# Designing a minibinder against a PPOX class F420-dependent oxidoreductase

Target, a bacterial TIGR03668 family oxidoreductase: MGGIPASVAGFIAEGRVGRLGTADASGQPLVVPICYAFDGHSLFSAIDAKPKTKSPEELKRIRNIRENAKVSVVIDRYDEDWAQLRYVIIQGRAQILTDGGDFSRGADLLLAKYPQYRGMGLSREAGLMIKVDPARVTQWQFAAPDGHTSPGEA

Starting binder, 93 residues: MDFEEEAKEIVKEAIEKMEEVLEYFEDEEEKENAREIFEEYKEELRELAEELKEAGDNDEKRYEVIKKLKKLLKKIKRFVFGLVFMLAMENGD

A model of the two together, with the target as the first chain:
């Protein structure tokens, strides 16, 4: 099992909205949009902990993950110049975090990536966060970006 | 080119967008957090308006200030529309 290639990891890190697929114990799928951050190993998506018409714990995506940790995330780039299209599919497992080191690290990454989370009062100490650990990553694009070649090329 | 009128229109649009997004907040604490950030953006707008005045008759400097104002407007709009999306993102489940 190799690591995520650097080009693919960069695409994941640069992306801003992903599509998270979850399913309950019976297999009923749900796909929702998420804002996320990526540390090179895991994805982090925060859930707003403030009271609303529904408790954050009542969200179907949260209930699904507690019943069935298997998830998928699609990250894609749409452009009207279709030669620029690219997508990544992540299959893995999700955990629900409420505090601790992984939570704080995810929150810090999200706060750095999205100034909007400062406006929403995202706490680095405690809350509700989805951590996705990839098991398999696949990607597609029309052409690999031409950039630096392997080390040792002049 | 009326640099002061263009600057006034940019500032007006920025303020209007910030005020409009406040209608999407249900939680008063989150709304107040957003207002604090909006005050920071308003101070940046004031500083650029003052820079425009300091440019006097120098059209090159005045044009550069307008470019900075347009860039700031884009930044504010990105922030505001992102807030709307994030506030709505959990409504579907």
């Amino acid at each position: 099992m190799g690591g995520i290639p650097a080009s693919v990891a960069g695409f994941i890190a640069e992306g801003r909205v992903g599509r998270l697929g979850t399913a309950d114990a019976s297999g009923q799928p749900l796909v929702v949009p998420i804002c996320y951050a990526f540390d090179g190993h895991s994805l982090f998506s925060a859930i707003d902990a403030k009271p609303k018409t529904k408790s954050p714990e009542e969200l179907k995506r949260i209930r699904n993950i507690r019943e069935n940790a298997k998830v998928s995330v699609v990250i894609d780039r749409y452009d009207e110049d279709w030669a620029q299209l690219r997508y990544v599919i992540i299959q893995g497992r999700a955990q629900i975090l409420t505090d601790g080191g992984d939570f704080s690290r995810g929150a810090d990454l999200l706060l750095a990536k999205y100034p909007q989370y400062r406006g929403m009062g995202l706490s680095r100490e405690a809350g509700l966060m989805i951590k996705v650990d990839p098991a398999r990553v696949t990607q597609w694009q029309f052409a690999a970006p031409d950039g630096h070649t392997s080390p040792g090329e002049a | 080119m009326d640099f002061e009128e263009e600057a006034k229109e940019i500032v007006k649009e920025a303020i209007e967008k910030m005020e409009e997004v406040l209608e999407y907040f249900e939680d008063e604490e989150e709304k107040e957090n957003a207002r604090e950030i909006f005050e920071e953006y308003k101070e940046e707008l004031r500083e650029l308006a003052e820079e425009l005045k300091e440019a006097g008759d120098n059209d090159e400097k005045r044009y550069e200030v307008i470019k900075k104002l347009k860039k700031l407007l884009k930044k504010i709009k990105r922030f505001v529309f992102g807030l709307v999306f994030m506030l709505a993102m959990e409504n579907g489940d």

The site includes a strand surface (target Val17 and Pro33 to Cys35), a charged loop (Asp48, Lys50, Lys52), the nearby Lys60 and Arg61, and a helical stretch from Pro115 to Met120. The binder meets it mainly with helices 2 and 3 and its C-terminus. All structures and mutation effects here come from prediction, not experiment.

## Helix 3 and the target's strands

Trial 1 combines p.Met89Asn and p.Glu90Arg, and the design ranks about level with the start. Binder Met89 packs against target Pro33, Ile34 and Cys35, whereas Asn only grazes Pro33 and Arg61. At binder position 90, Arg trades Glu's salt bridge to target Lys52 for one to Asp48. A loss and a gain may cancel, and neither mutation is kept.

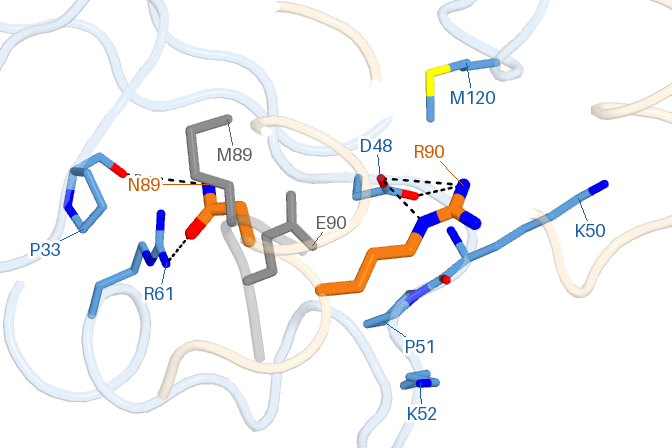
Mutations p.Met89Asn and p.Glu90Arg near target Pro33, Asp48, Lys52 and Arg61, with old side chains gray, new ones orange and target residues blue. Here and below, any dashes link polar atoms that lie close in one sampled model; the description keeps to bonds found in a majority of the models.

Trial 2, p.Phe81Trp, leaves the ranking essentially unchanged. Neither ring makes steady contact with the target, which probably explains the indifference. The starting sequence remains the working design.

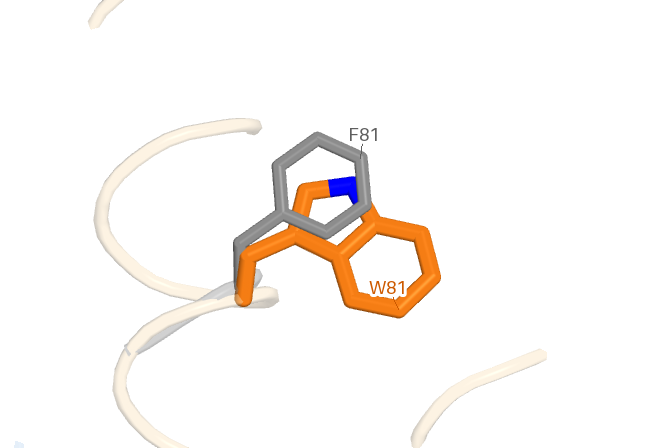
Mutation p.Phe81Trp, with no target residue close enough to draw.

In trial 3, p.Phe85Val is computed to be unfavorable and is dropped. Both side chains touch target Val17 and Cys35, but the smaller Val presumably covers less of this nonpolar surface. Neighboring binder Met89 also loses contact with target Ile34.

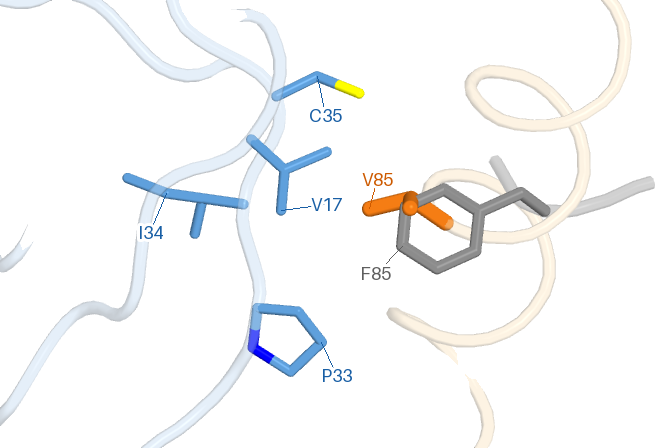
Mutation p.Phe85Val beside target Val17, Pro33, Ile34 and Cys35.

Trial 4 tests p.Met89Asn alone, and it ranks lower. The packing on target Pro33 to Cys35 largely disappears, along with the binder's backbone hydrogen bond to Arg61. A short polar amide seems a poor substitute for a long nonpolar chain here, which suggests that Arg90 offsets this cost in trial 1. Met stays.

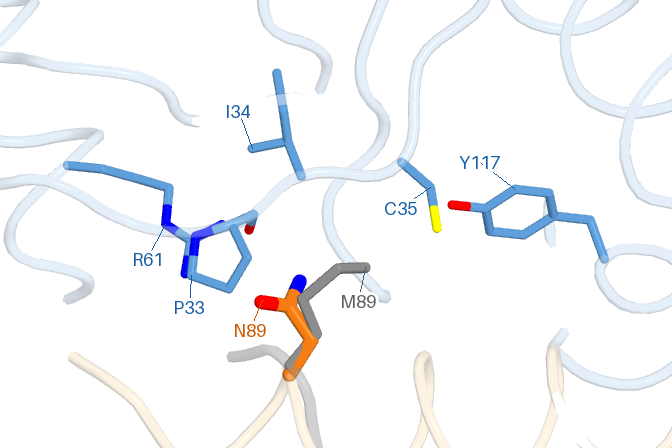
Mutation p.Met89Asn with target Pro33, Ile34, Cys35 and Arg61.

With p.Met86Phe, trial 5 comes out far behind in the prediction. Binder Met86 reaches target Cys35, Tyr114, Gln116, Tyr117 and Met120, linking the strand surface to the helical stretch. The Phe variant cannot be placed reliably, so its contacts are unknown. Possibly a rigid ring cannot fit where flexible Met does. It is discarded.

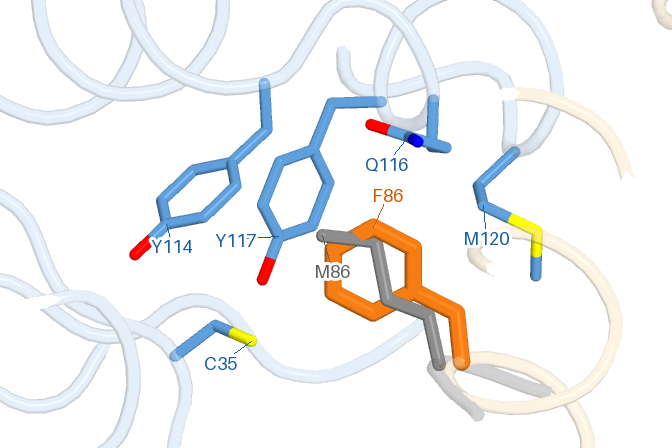
Mutation p.Met86Phe and target Cys35, Tyr114, Gln116, Tyr117 and Met120.

## The faces of helices 2 and 3

Trial 6 pairs p.Ala34Ile with p.Phe81Trp and is favored by the calculation. Binder Ala34 hardly reaches target Gly119, while Ile packs against it. Glycine has no side chain, leaving backbone that a larger nonpolar group can cover. Trp81 still has no steady target contact and was neutral alone, so Ile34 is the likely contributor. Both mutations enter the working design.

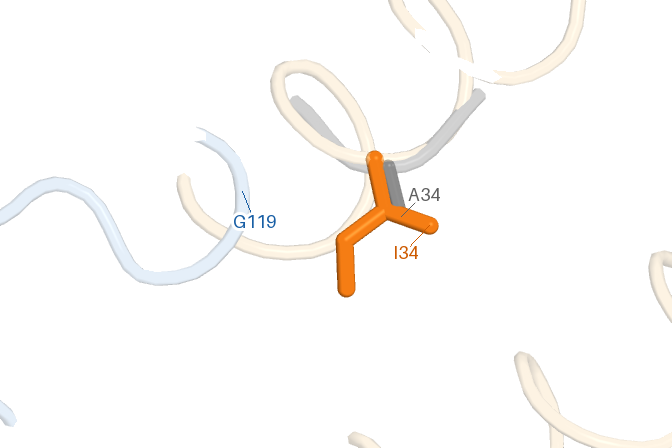
Mutation p.Ala34Ile opposite target Gly119.

Trial 7, p.Arg35Lys with p.Phe85Val, ranks below this new working design. Binder position 35 makes no steady target contact with either residue. At position 85, contact shifts from target Val17 to Cys35. Given trial 3, Val85 is the likelier culprit, although Lys35 is never tested alone. Neither is retained.

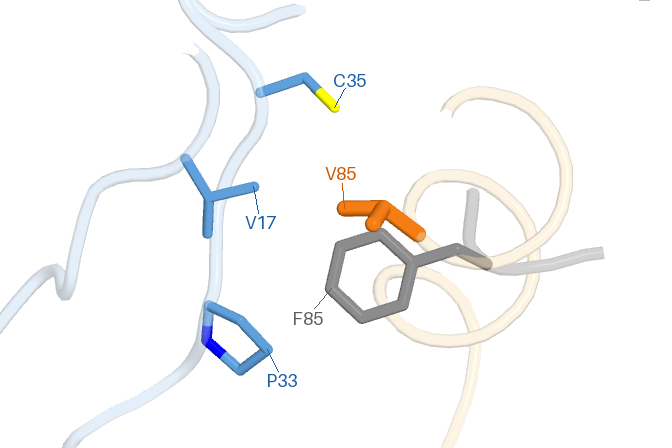
Mutation p.Phe85Val near target Val17, Pro33 and Cys35.

Trial 8 applies p.Met89Asn to the working design, where it is disfavored. This time Asn hydrogen-bonds to the backbone of target Pro33, and the binder's backbone bond to Arg61 survives. The added polar contact apparently cannot replace Met's packing, so Met stays.

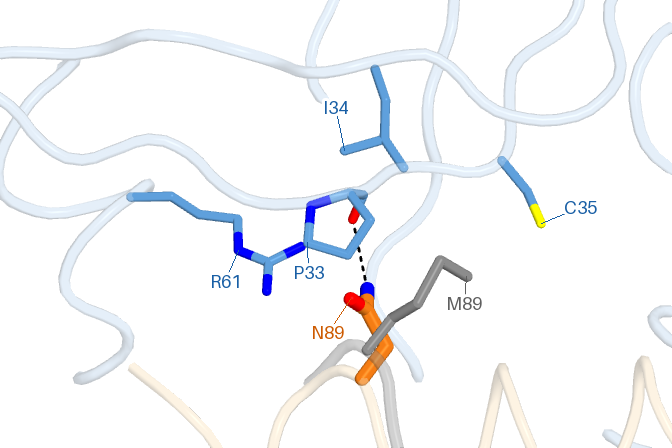
Mutation p.Met89Asn alongside target Pro33, Ile34, Cys35 and Arg61.

In trial 9, p.Glu90Trp and p.Asp93Leu together are computed to be strongly unfavorable. Binder Trp90 adds packing on target Pro51, Pro56 and Leu59 but lacks Glu's hydrogen bond to the Asp48 backbone. Leu93 retains only backbone hydrogen bonds to target Lys60 and Arg61, giving up Asp's packing and its Arg61 salt bridge. Losing polar anchors plausibly outweighs the extra bulk, but the two effects cannot be separated. Both are dropped.

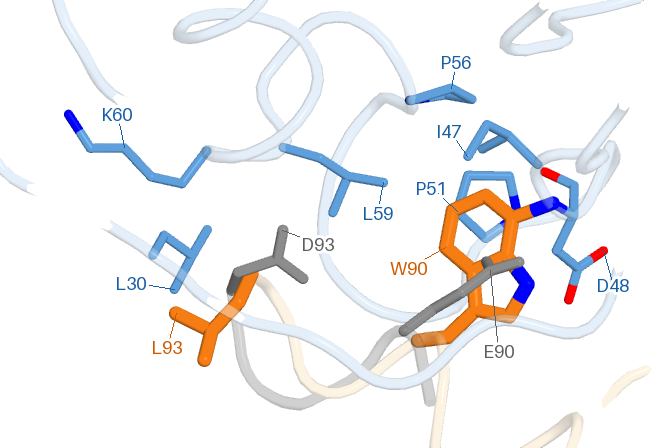
Mutations p.Glu90Trp and p.Asp93Leu among target Leu30, Ile47, Asp48, Pro51, Leu59 and Lys60.

Trial 10, p.Leu83Ile, ranks much lower and is set aside. Both isomers pack on target Gln116 and Met120, so their contacts do not explain the drop. Ile branches closer to the backbone and may disturb the local fit; binder Glu30 does lose its contact with target Met120.

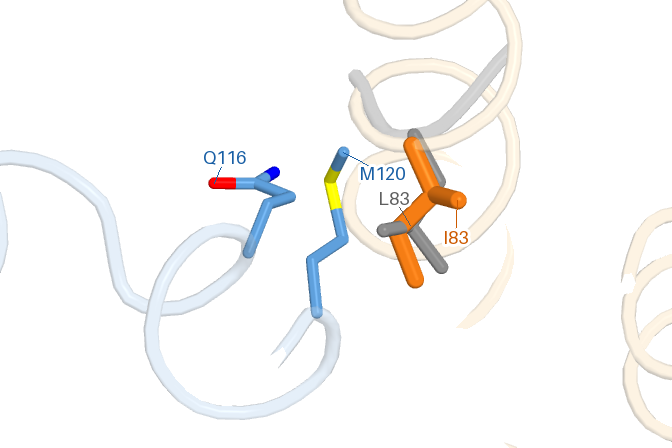
Mutation p.Leu83Ile against target Gln116 and Met120.

## Helix 2 and the target's charged loop

For trial 11, p.Glu29Lys comes out behind in the prediction. Binder Glu29 forms a salt bridge with target Lys50, whereas Lys finds no steady partner. Replacing an attraction with a like charge is the probable cost, and Glu is retained.

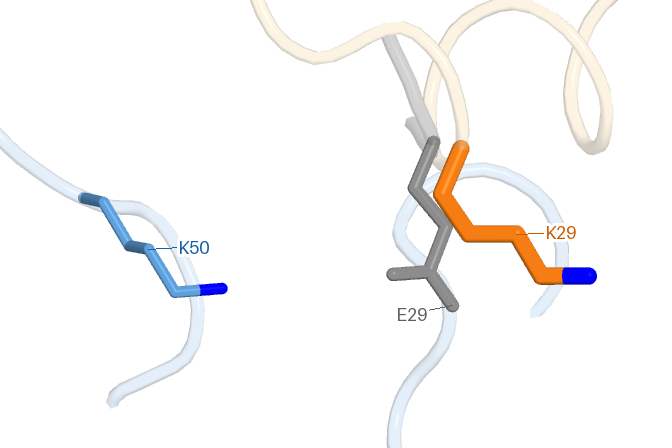
Mutation p.Glu29Lys near target Lys50.

Trial 12 makes the same swap one residue along, p.Glu30Lys, and ranks much higher. Binder Glu30 sits close to target Asp48, another negative charge. Lys forms a salt bridge with Asp48, hydrogen-bonds to the Lys50 backbone and still packs on Met120. Turning repulsion into attraction likely drives the gain, and Lys30 joins the working design. Adjacent binder positions can thus favor opposite charges, depending on which target residue each faces.

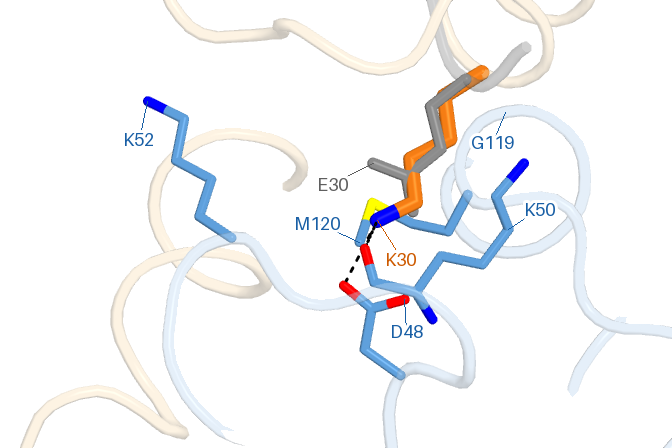
Mutation p.Glu30Lys with target Asp48, Lys50, Lys52 and Met120.

## The binder's loops and the target's helical stretch

Trial 13, p.Glu26Asp plus p.Asp93Val, is disfavored by the calculation. Binder Asp26 forms a salt bridge with target Lys52, where Glu only packed. Val93 keeps contact with target Leu30 and a backbone hydrogen bond to Arg61, but loses the Arg61 salt bridge and the bonds to Lys54 and Lys60. Together with trial 9, this points toward Asp93, though neither trial isolates it. The pair is not kept.

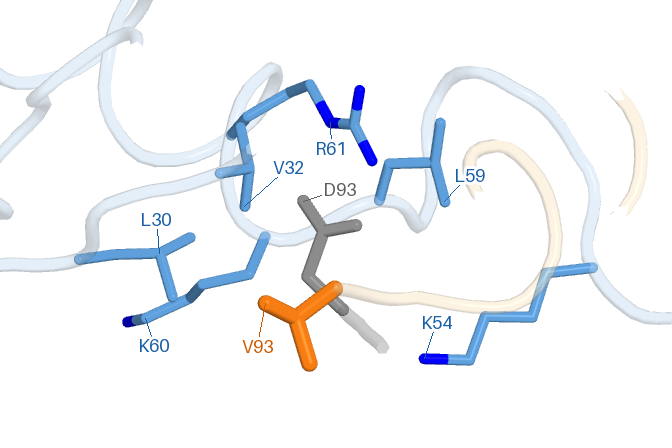
Mutation p.Asp93Val beside target Leu30, Val32, Lys54, Lys60 and Arg61.

In trial 14, p.Ile34Pro is computed to be unfavorable. Pro only brushes target Gly119, and binder Asp27 and Glu29 lose their salt bridges to target Lys50. Proline lacks the backbone NH used in helical hydrogen bonding, so it may distort helix 2 as well as reduce packing. Ile remains.

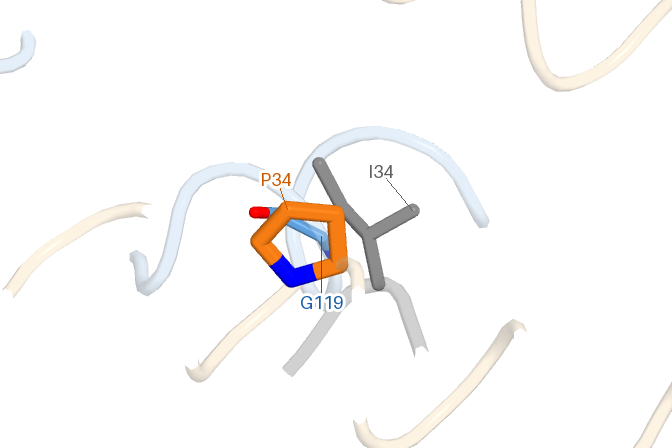
Mutation p.Ile34Pro facing target Gly119.

Trial 15, p.Phe79Trp, falls far behind in the prediction and is discarded. Both rings pack on target Pro115 and Gln116, but with Trp this residue's backbone hydrogen bond to Gln116 disappears. The larger ring may push helix 3 out of position.

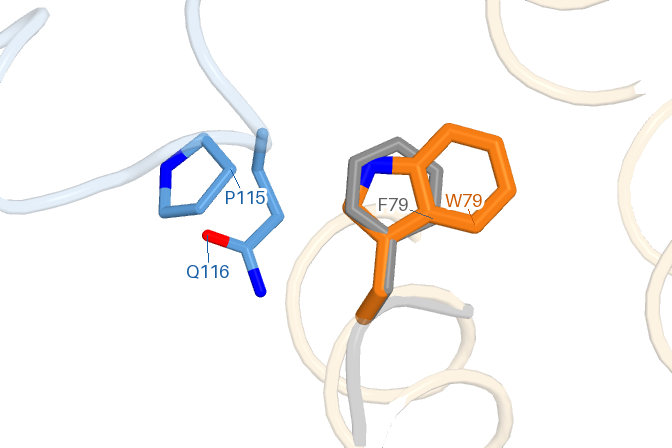
Mutation p.Phe79Trp next to target Pro115 and Gln116.

## The whole interface

The best design is the one from trial 12, carrying p.Glu30Lys, p.Ala34Ile and p.Phe81Trp. It ranks far above the start, and its interface is predicted with confidence.

Final binder: MDFEEEAKEIVKEAIEKMEEVLEYFEDEEKKENIREIFEEYKEELRELAEELKEAGDNDEKRYEVIKKLKKLLKKIKRFVWGLVFMLAMENGD

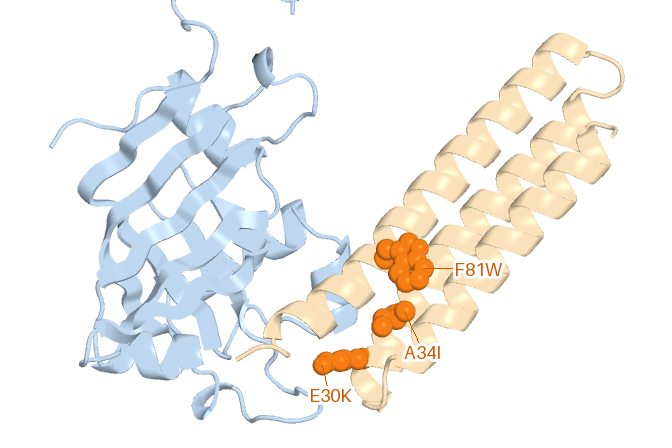
The final complex, with the target pale blue, the binder pale orange and side chains that differ from the start as orange spheres.

Against this target, the predictions favor closely fitted nonpolar side chains on binder helix 3: Phe79 and Leu83 on the helical stretch, Phe85 and Met89 on the strands, and flexible Met86 between the two surfaces. On helix 2, they favor Ile34 over target Gly119.

Around that core, they favor matched charges, with binder Lys30 facing target Asp48 and binder Glu29 facing target Lys50. Binder Asp93 against target Arg61 also looks worth keeping, though the evidence comes from paired mutations. Binder position 90 accepts Glu and apparently Arg, while position 81 takes either Phe or Trp.

The calculation argues against bulkier rings at binder positions 79 and 86, Ile at 83, shorter side chains at 85 and 89, proline at 34, nonpolar replacements for Asp93, and like charges facing target Asp48 or Lys50 from helix 2.